A helical surface that mixes leucine and isoleucine with lysine, arginine and glutamate poses a problem for any binder: it must cover the greasy side chains without burying a charge that has no partner. The target here was a peptidoglycan binding domain-containing protein from Candidatus Levybacteria, possibly just one domain of it, and the binder was a nanobody.

Target sequence: MQQTKKQKLRVKRKKFGLVLMLTGYSILLLTGFSYLVQLRFFPDALISPISKQSFASIAAVLERKKIAYESIEKIDNYYLIRMKDNGEVLIPDKKNLEEQVSSLQLILARLKIEGKTFRRLDFRYEKTVILF

Starting nanobody: QVQLVESGGGLVQAGGSLRLSCAASGYISDDYVFGWFRQAPGKEREGVAAMNAAGDSTLYADSVKGRFTISRDKGKNTVYLQMDSLKPEDTATYYCAAVNYPNADDENIQWGQGTQVTVSS

Computed backbone of the complex, before any changes:
């Protein structure tokens, strides 16, 4: 009787340990399979981060700086960002994106405190042009 | 909610210097923009200088470029405005402001009570 209880407890421990190992292996296999499927079917998503970087990076910077926008459109060599108040922001694609969006953040804050709106903020020139 | 208290204003002769301080209390997130603004009697508020929370981007009014410098001490939760080569037209009440979500329609602007700067000729 005492050996039977010890044997049942030992089997219970082995089952629990086996479940933990199988769960761990299943997670690893699922992660590895998902990675292989992505490589097999979506190689451009993994190989071409630069080609998708144009929209993802500008949207990511705007989101990090808490700048609300309605839409982003790429036009030739610049981005057109439409704000919720119908203002337009033009950011050239060849300038440092982080610096341009940081400057945008400061200009938006200044205009908000001054109680001013704008029709267009144009960053394509040496100095930012504001059309009211 | 952020509370702002300005100090360092006063009377100074033209060509002189002043350093304004803006002590902030409360939580400040990385999405804040800090700015100095001024208003003279009978005039609209004018943005003077602004910086992002990280301190790596700044903006100045053309009238103060090369004379004023905005800076921040994160350890003391304080924003500064160093004002050099002061002119009589710099005479105004100077306000510190903090703006969270600068493109949002809400009451996300925090202002101090202001400090007077008077520049005599």
């Amino acid at each position: 009787m005492q050996q039977t209880k010890k044997q049942k407890l030992r089997v219970k421990r082995k089952k629990f340990g086996l479940v933990l190992m199988l769960t761990g292996y299943s997670i690893l296999l699922l992660t590895g399979f998902s990675y292989l499927v992505q490589l097999r079917f979506f190689p451009d998503a993994l190989i071409s981060p630069i080609s998708k970087q144009s929209f993802a990076s500008i949207a990511a910077v705007l989101e990090r700086k808490k700048i609300a926008y309605e839409s982003i459109e790429k036009i030739d060599n610049y981005y057109l960002i439409r704000m919720k108040d119908n203002g337009e922001v033009l950011i050239p694609d060849k300038k440092n994106l982080e610096e341009q969006v940081s400057s945008l953040q400061l200009i938006l804050a200044r205009l908000k405190i001054e109680g001013k709106t704008f029709r267009r903020l144009d960053f394509r020139y040496e100095k930012t042009v504001i059309l009211f | 909610q952020v509370q702002l208290v300005e100090s360092g204003g006063g009377l100074v002769q033209a060509g002189g210097s002043l350093r304004l301080s803006c002590a902030a209390s409360g939580y400040i997130s990385d999405d804040y923009v800090f700015g100095w603004f001024r208003q003279a009697p009978g005039k609209e508020r004018e943005g003077v200088a602004a910086m992002n929370a990280a301190g790596d981007s700044t903006l100045y009014a053309d009238s103060v470029k090369g004379r004023f410098t905005i800076s921040r001490d994160k350890g003391k939760n304080t924003v500064y405005l160093q004002m050099d080569s002061l002119k009589p037209e710099d005479t105004a009440t100077y306000y510190c402001a903090a703006v969270n979500y600068p493109n949002a329609d809400d009451e996300n602007i925090q202002w101090g009570q202001g400090t007077q700067v008077t520049v005599s000729s």

All structures and all gains or losses in binding were computed, and none was checked by experiment. Numbering runs sequentially along each chain rather than by an antibody scheme. Every swap was made in the binder, on the running best, which at first was the starting nanobody.

The first step was V33D, in CDR1, where valine lay against target Q105, L106 and A109. The swap was expected to reduce affinity greatly. No reliable pose emerged, so there were no new contacts to read. Pressing a carboxylate into this largely nonpolar patch probably cost too much in lost hydration.

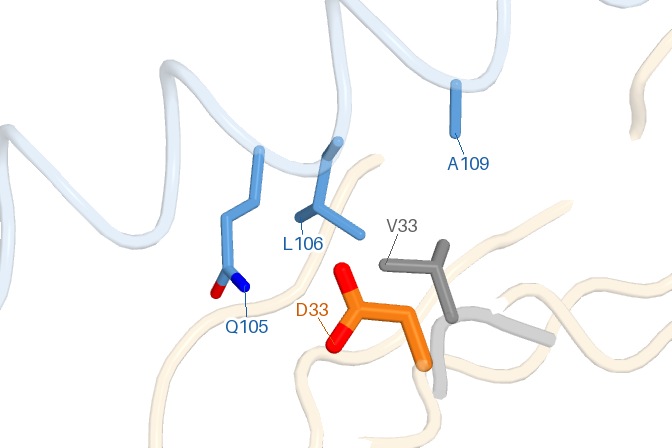
V33D near target Q105, L106 and A109, with the old side chain in gray, the new one in orange and target residues in blue. The close-ups each come from a single predicted structure, whose polar contacts are dashed; the text counts only contacts that most of the models share.

Next came A104V+I109K, both in CDR3. The backbone of A104 hydrogen-bonded to target K112, while I109 touched target K112 and I113. The pair was expected to reduce affinity. V104 only grazed K112, K109 kept I113 alone, and binder R45 lost its hydrogen bond to the backbone of target I113. A lysine beside the target's K112 may have been unwelcome, though the swaps were not tested separately.

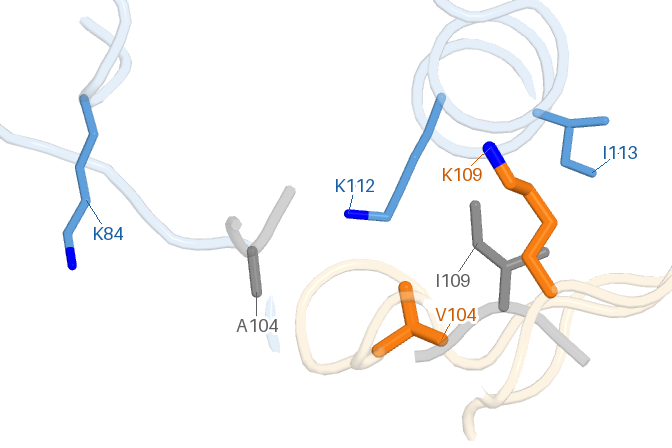
A104V+I109K with target K84, K112 and I113.

S57L+Y101R changed a CDR2 serine that skimmed target S102, S103 and L106, and a CDR3 tyrosine resting on target K66. Predicted affinity stayed about level, and the running best stood. L57 settled against S102 and L106, and R101 still met K66. Binder E107 gained a salt bridge to target K112 as binder A104 lost its bond there, so gains and losses may have cancelled.

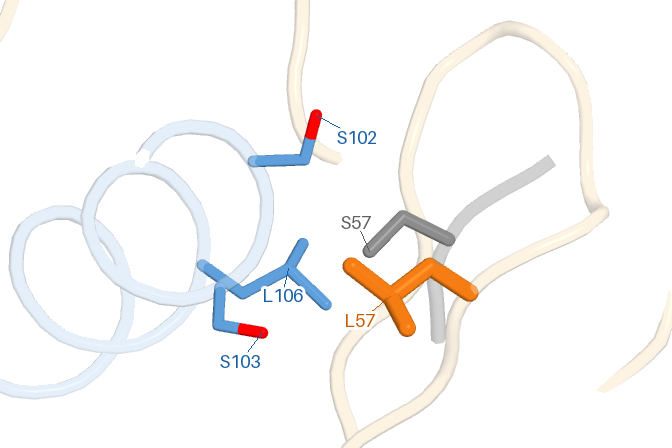
S57L with target S102, S103 and L106.

P102V replaced the CDR3 proline that sat against target L108 and A109. Little change in affinity was expected, and the swap was not kept. The backbone of V102 hydrogen-bonded to target K112 while that of binder A104 let go, which looked like an even trade.

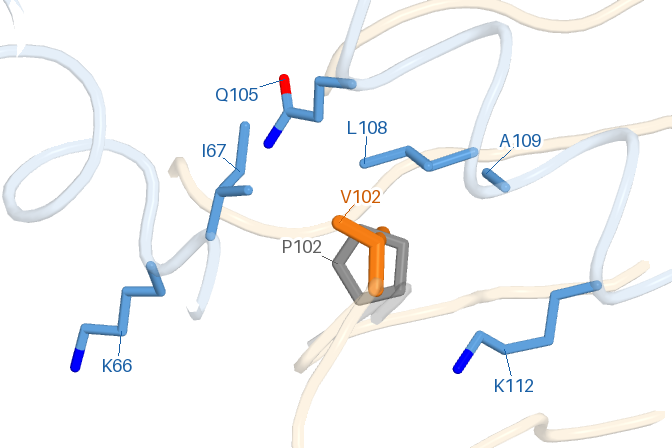
P102V with target K66, Q105, L108, A109 and K112.

In V99L+N103D, the CDR3 valine had touched target A109 and I113, and the asparagine had touched target M83 and hydrogen-bonded to the backbone of target A68. Together the swaps were expected to lower affinity. L99 added contact with target K112, but D103 held nothing steadily, and the bond from binder R45 disappeared. Aspartate lacks asparagine's side-chain hydrogen-bond donor, a plausible but unisolated cause.

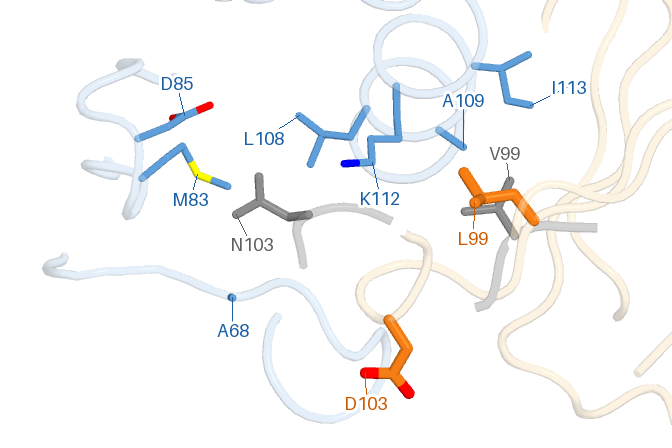
V99L+N103D with target A68, M83, A109, K112 and I113.

D31E+P102K altered the CDR1 aspartate lying against target K66, along with the proline on target L108 and A109. A large reduction in affinity was expected. E31 still reached K66, but K102 left the nonpolar patch and merely brushed target K66 and A68, and binder A104 lost its bond to target K112. A positive charge among the target's lysines was the likelier culprit, although E31 could have contributed.

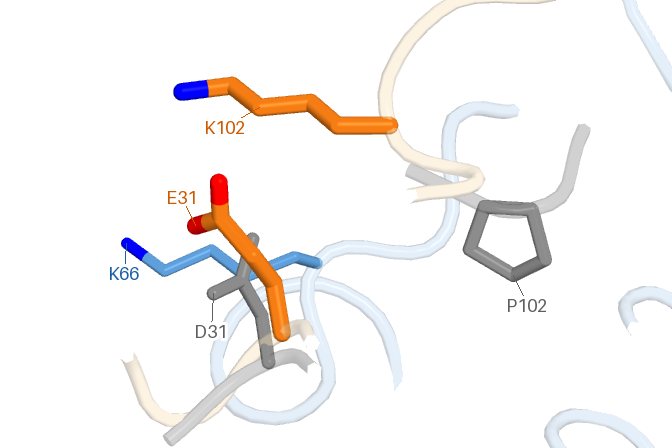
D31E+P102K near target K66, with the old binder laid onto the new pose.

V33S returned to the valine on target Q105, L106 and A109. This swap was expected to reduce affinity. Serine hardly reached Q105 and A109. Binder N52 picked up contacts with Q105 and L106, but the framework's R45 and G47 lost their hydrogen bonds to target I113 and E114. A small polar side chain apparently could not fill the space valine had occupied.

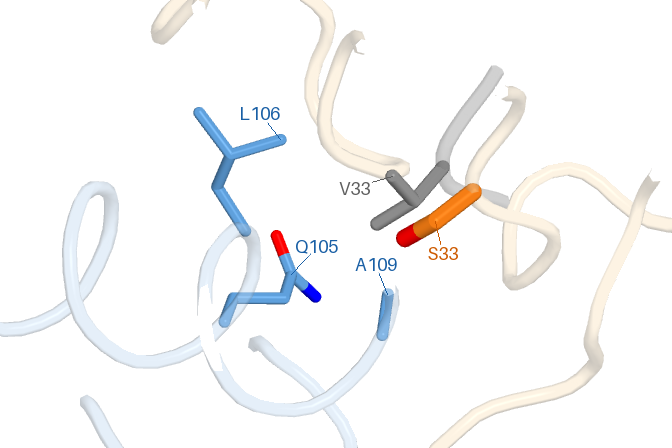
V33S with target Q105, L106 and A109.

D31F+L59V changed the aspartate beside target K66 and a CDR2 leucine spanning target L106, I107 and R110. The expected effect was weaker affinity. F31 lay along target K65 and K66 and made a backbone hydrogen bond to target Q105, but V59 retained only L106, and binder R45 again lost its bond. The leucine's lost reach or the aspartate's lost charge may have outweighed the new contacts.

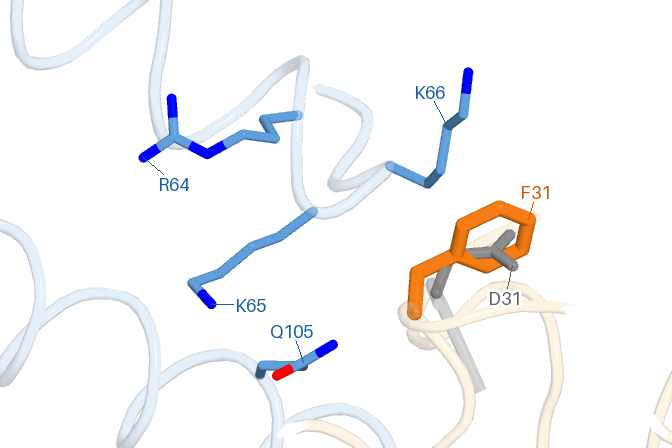
D31F with target R64, K65, K66 and Q105.

Y101G+P102L replaced the tyrosine on target K66 and the proline on target L108 and A109. The pair was expected to enhance affinity and became the running best. G101 scarcely met K66, but L102 covered target Q105, L108 and A109 and formed backbone-to-backbone hydrogen bonds with target K66 and A68. Removing proline frees a backbone NH, and glycine may have let the loop bend into place. Neither swap was tried alone, so the credit was shared.

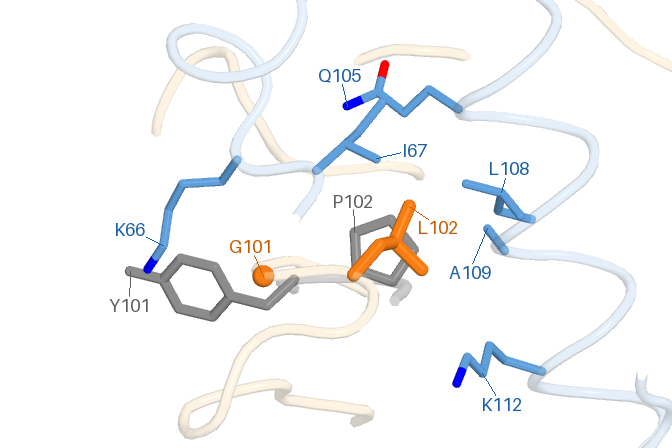
Y101G+P102L with target K66, Q105, L108 and A109.

A50T enlarged a CDR2 alanine that had only slight contact with target L106. Affinity was expected to hold roughly steady, and alanine stayed. Threonine reached target R110, but that touch alone seemed to be worth little.

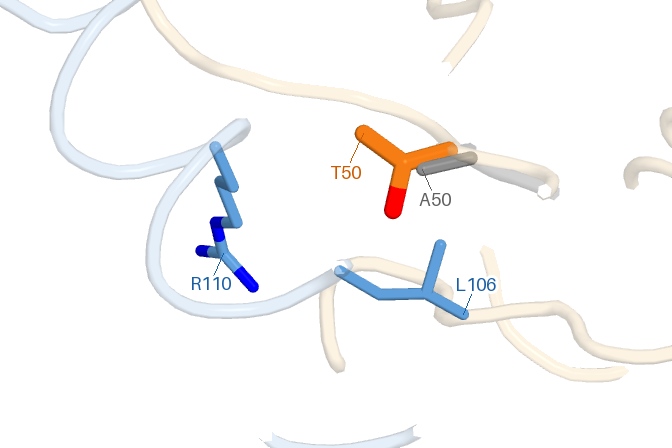
A50T with target L106 and R110.

A50E+I109L changed the same alanine near target L106 and the isoleucine that by then only grazed target K112. This combination was expected to enhance affinity, and both swaps were carried forward. E50 formed a salt bridge with target R110, hydrogen-bonded to its backbone and touched target I113, while L109 lay against K112 and I113. Glutamate offered the arginine a countercharge that threonine could not, though the leucine may also have helped.

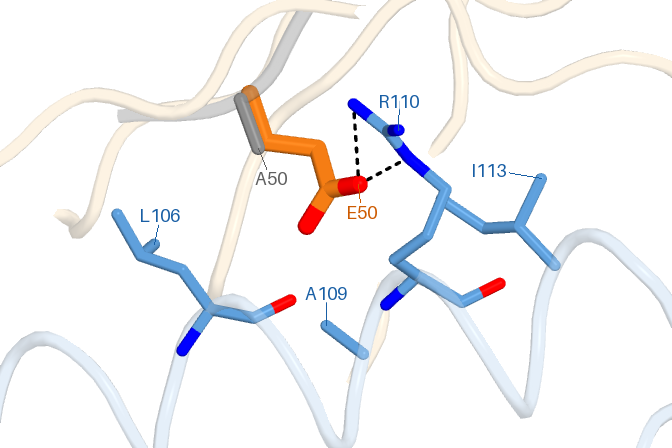
A50E with target L106, A109, R110 and I113.

N103W replaced the asparagine that now touched target A68, M83 and K84 and still bonded to the A68 backbone. Enhanced affinity was expected, and the swap joined the running best. Tryptophan spread across target M83, D85, L108, K112 and F118 and hydrogen-bonded to D85. Elsewhere, binder D31 gained a salt bridge to target K66. The indole probably suited this spot because it pairs a broad nonpolar face with an NH donor.

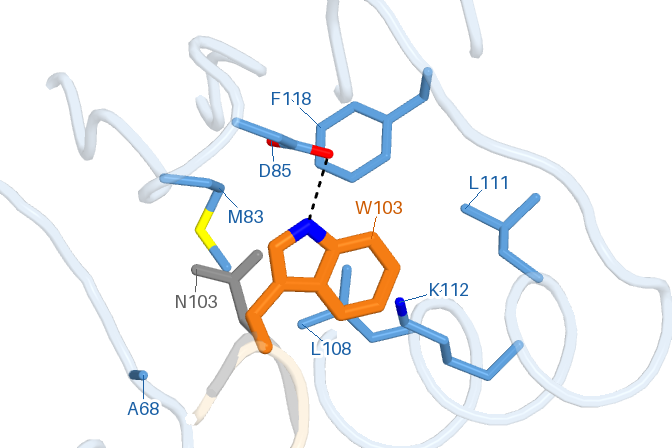
N103W with target A68, M83, D85, L108, K112 and F118.

L102F changed the leucine that covered target Q105, L108, A109 and K112 and bonded through its backbone to target K66 and A68. The swap was expected to reduce affinity. Phenylalanine kept the backbone bonds and traded K112 for target I67, but binder N52 and D56 lost their hydrogen bonds to target Q105 and S102. The bulkier ring may have nudged CDR2 away from the helix.

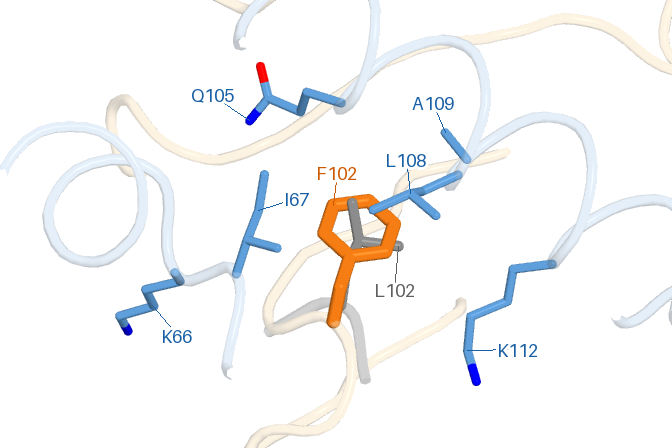
L102F with target K66, I67, Q105, L108, A109 and K112.

N100A trimmed a CDR3 asparagine that was only just in reach of target K66. Affinity was expected to fall. Alanine made no lasting contact, and the salt bridge from binder D31 to K66 vanished. The asparagine may therefore have helped indirectly, by holding neighbouring residues in position.

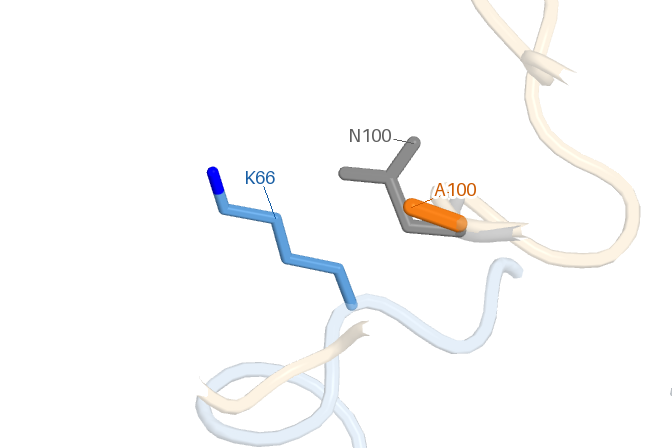
N100A near target K66.

D106Q neutralised a CDR3 aspartate with no stable contact on the target. No real shift in affinity was expected, and the running best was retained. Glutamine found no partner either, consistent with a position outside the interface.

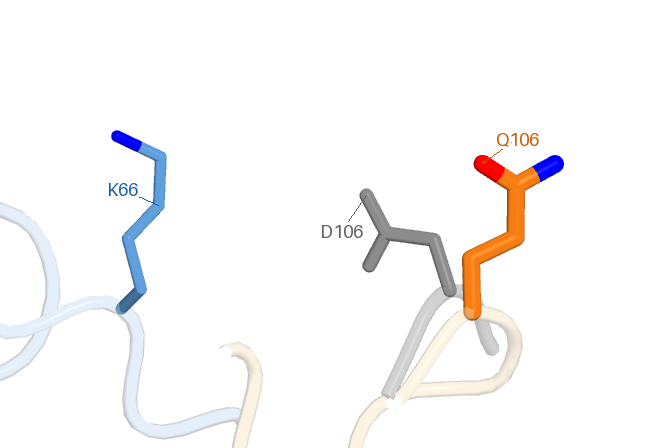
D106Q with target K66.

S57Q lengthened the CDR2 serine, which now rested on target L106. The expected affinity was essentially unchanged, so serine remained. Glutamine touched target S102 instead, while binder D31 lost its salt bridge and binder E50 its bond to the target R110 backbone. The contacts did not explain why these losses cost so little.

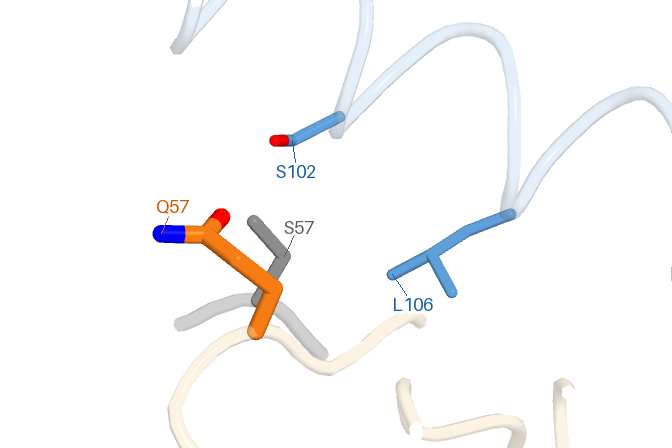
S57Q with target S102 and L106.

V33T put a hydroxyl in place of one methyl of the valine on target Q105, L106 and A109. It was expected to reduce affinity. Threonine hydrogen-bonded to Q105 and kept A109 but lost L106, and binder E50 and N52 lost hydrogen bonds to the target. Since the shape was nearly the same, this result, like those for aspartate and serine, suggested that the position needed a nonpolar side chain.

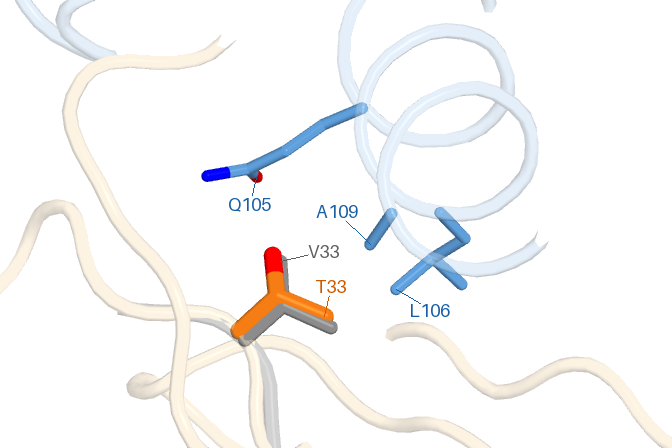
V33T with target Q105, L106 and A109.

The best design overall carried A50E+Y101G+P102L+N103W+I109L. It was expected to enhance affinity greatly over the start, and its interface was modelled with confidence.

Final nanobody: QVQLVESGGGLVQAGGSLRLSCAASGYISDDYVFGWFRQAPGKEREGVAEMNAAGDSTLYADSVKGRFTISRDKGKNTVYLQMDSLKPEDTATYYCAAVNGLWADDENLQWGQGTQVTVSS

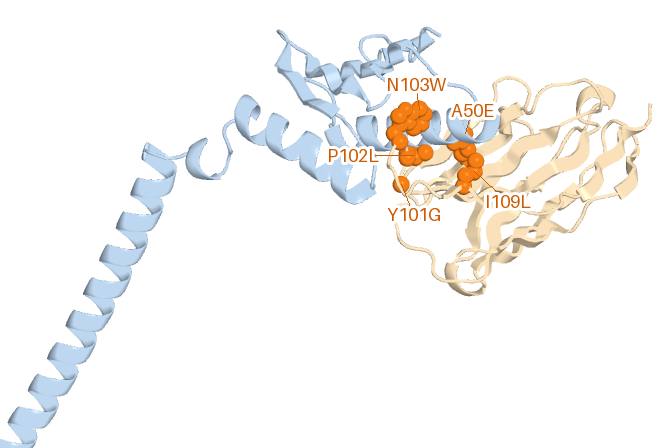
The final complex, with the target in pale blue, the binder in pale orange and side chains that differ from the start as orange spheres.

The predictions favored nonpolar cover along the target helix from Q105 to I113: binder V33 on L106 and A109, L59 on L106, I107 and R110, V99 on A109, and F37 and A97 on I113. In CDR3 they favored leucine at 102, with glycine before it and its backbone bonded to the target's K66 and A68, and tryptophan at 103, the only gain traced to a single swap. Around this core, they favored binder acids facing target bases, with E50 at R110, D31 at K66, D56 at K65 and E107 at K112. Binder L109 arrived with E50 but was not among the final interface contacts, and positions 57 and 106 tolerated the changes tried.

The predictions argued against polar or charged residues at binder position 33, phenylalanine at 102 and alanine at 100. Less certainly, since these came in paired swaps, they also argued against lysine at 102 or 109, aspartate at 103 and a shorter side chain at 59.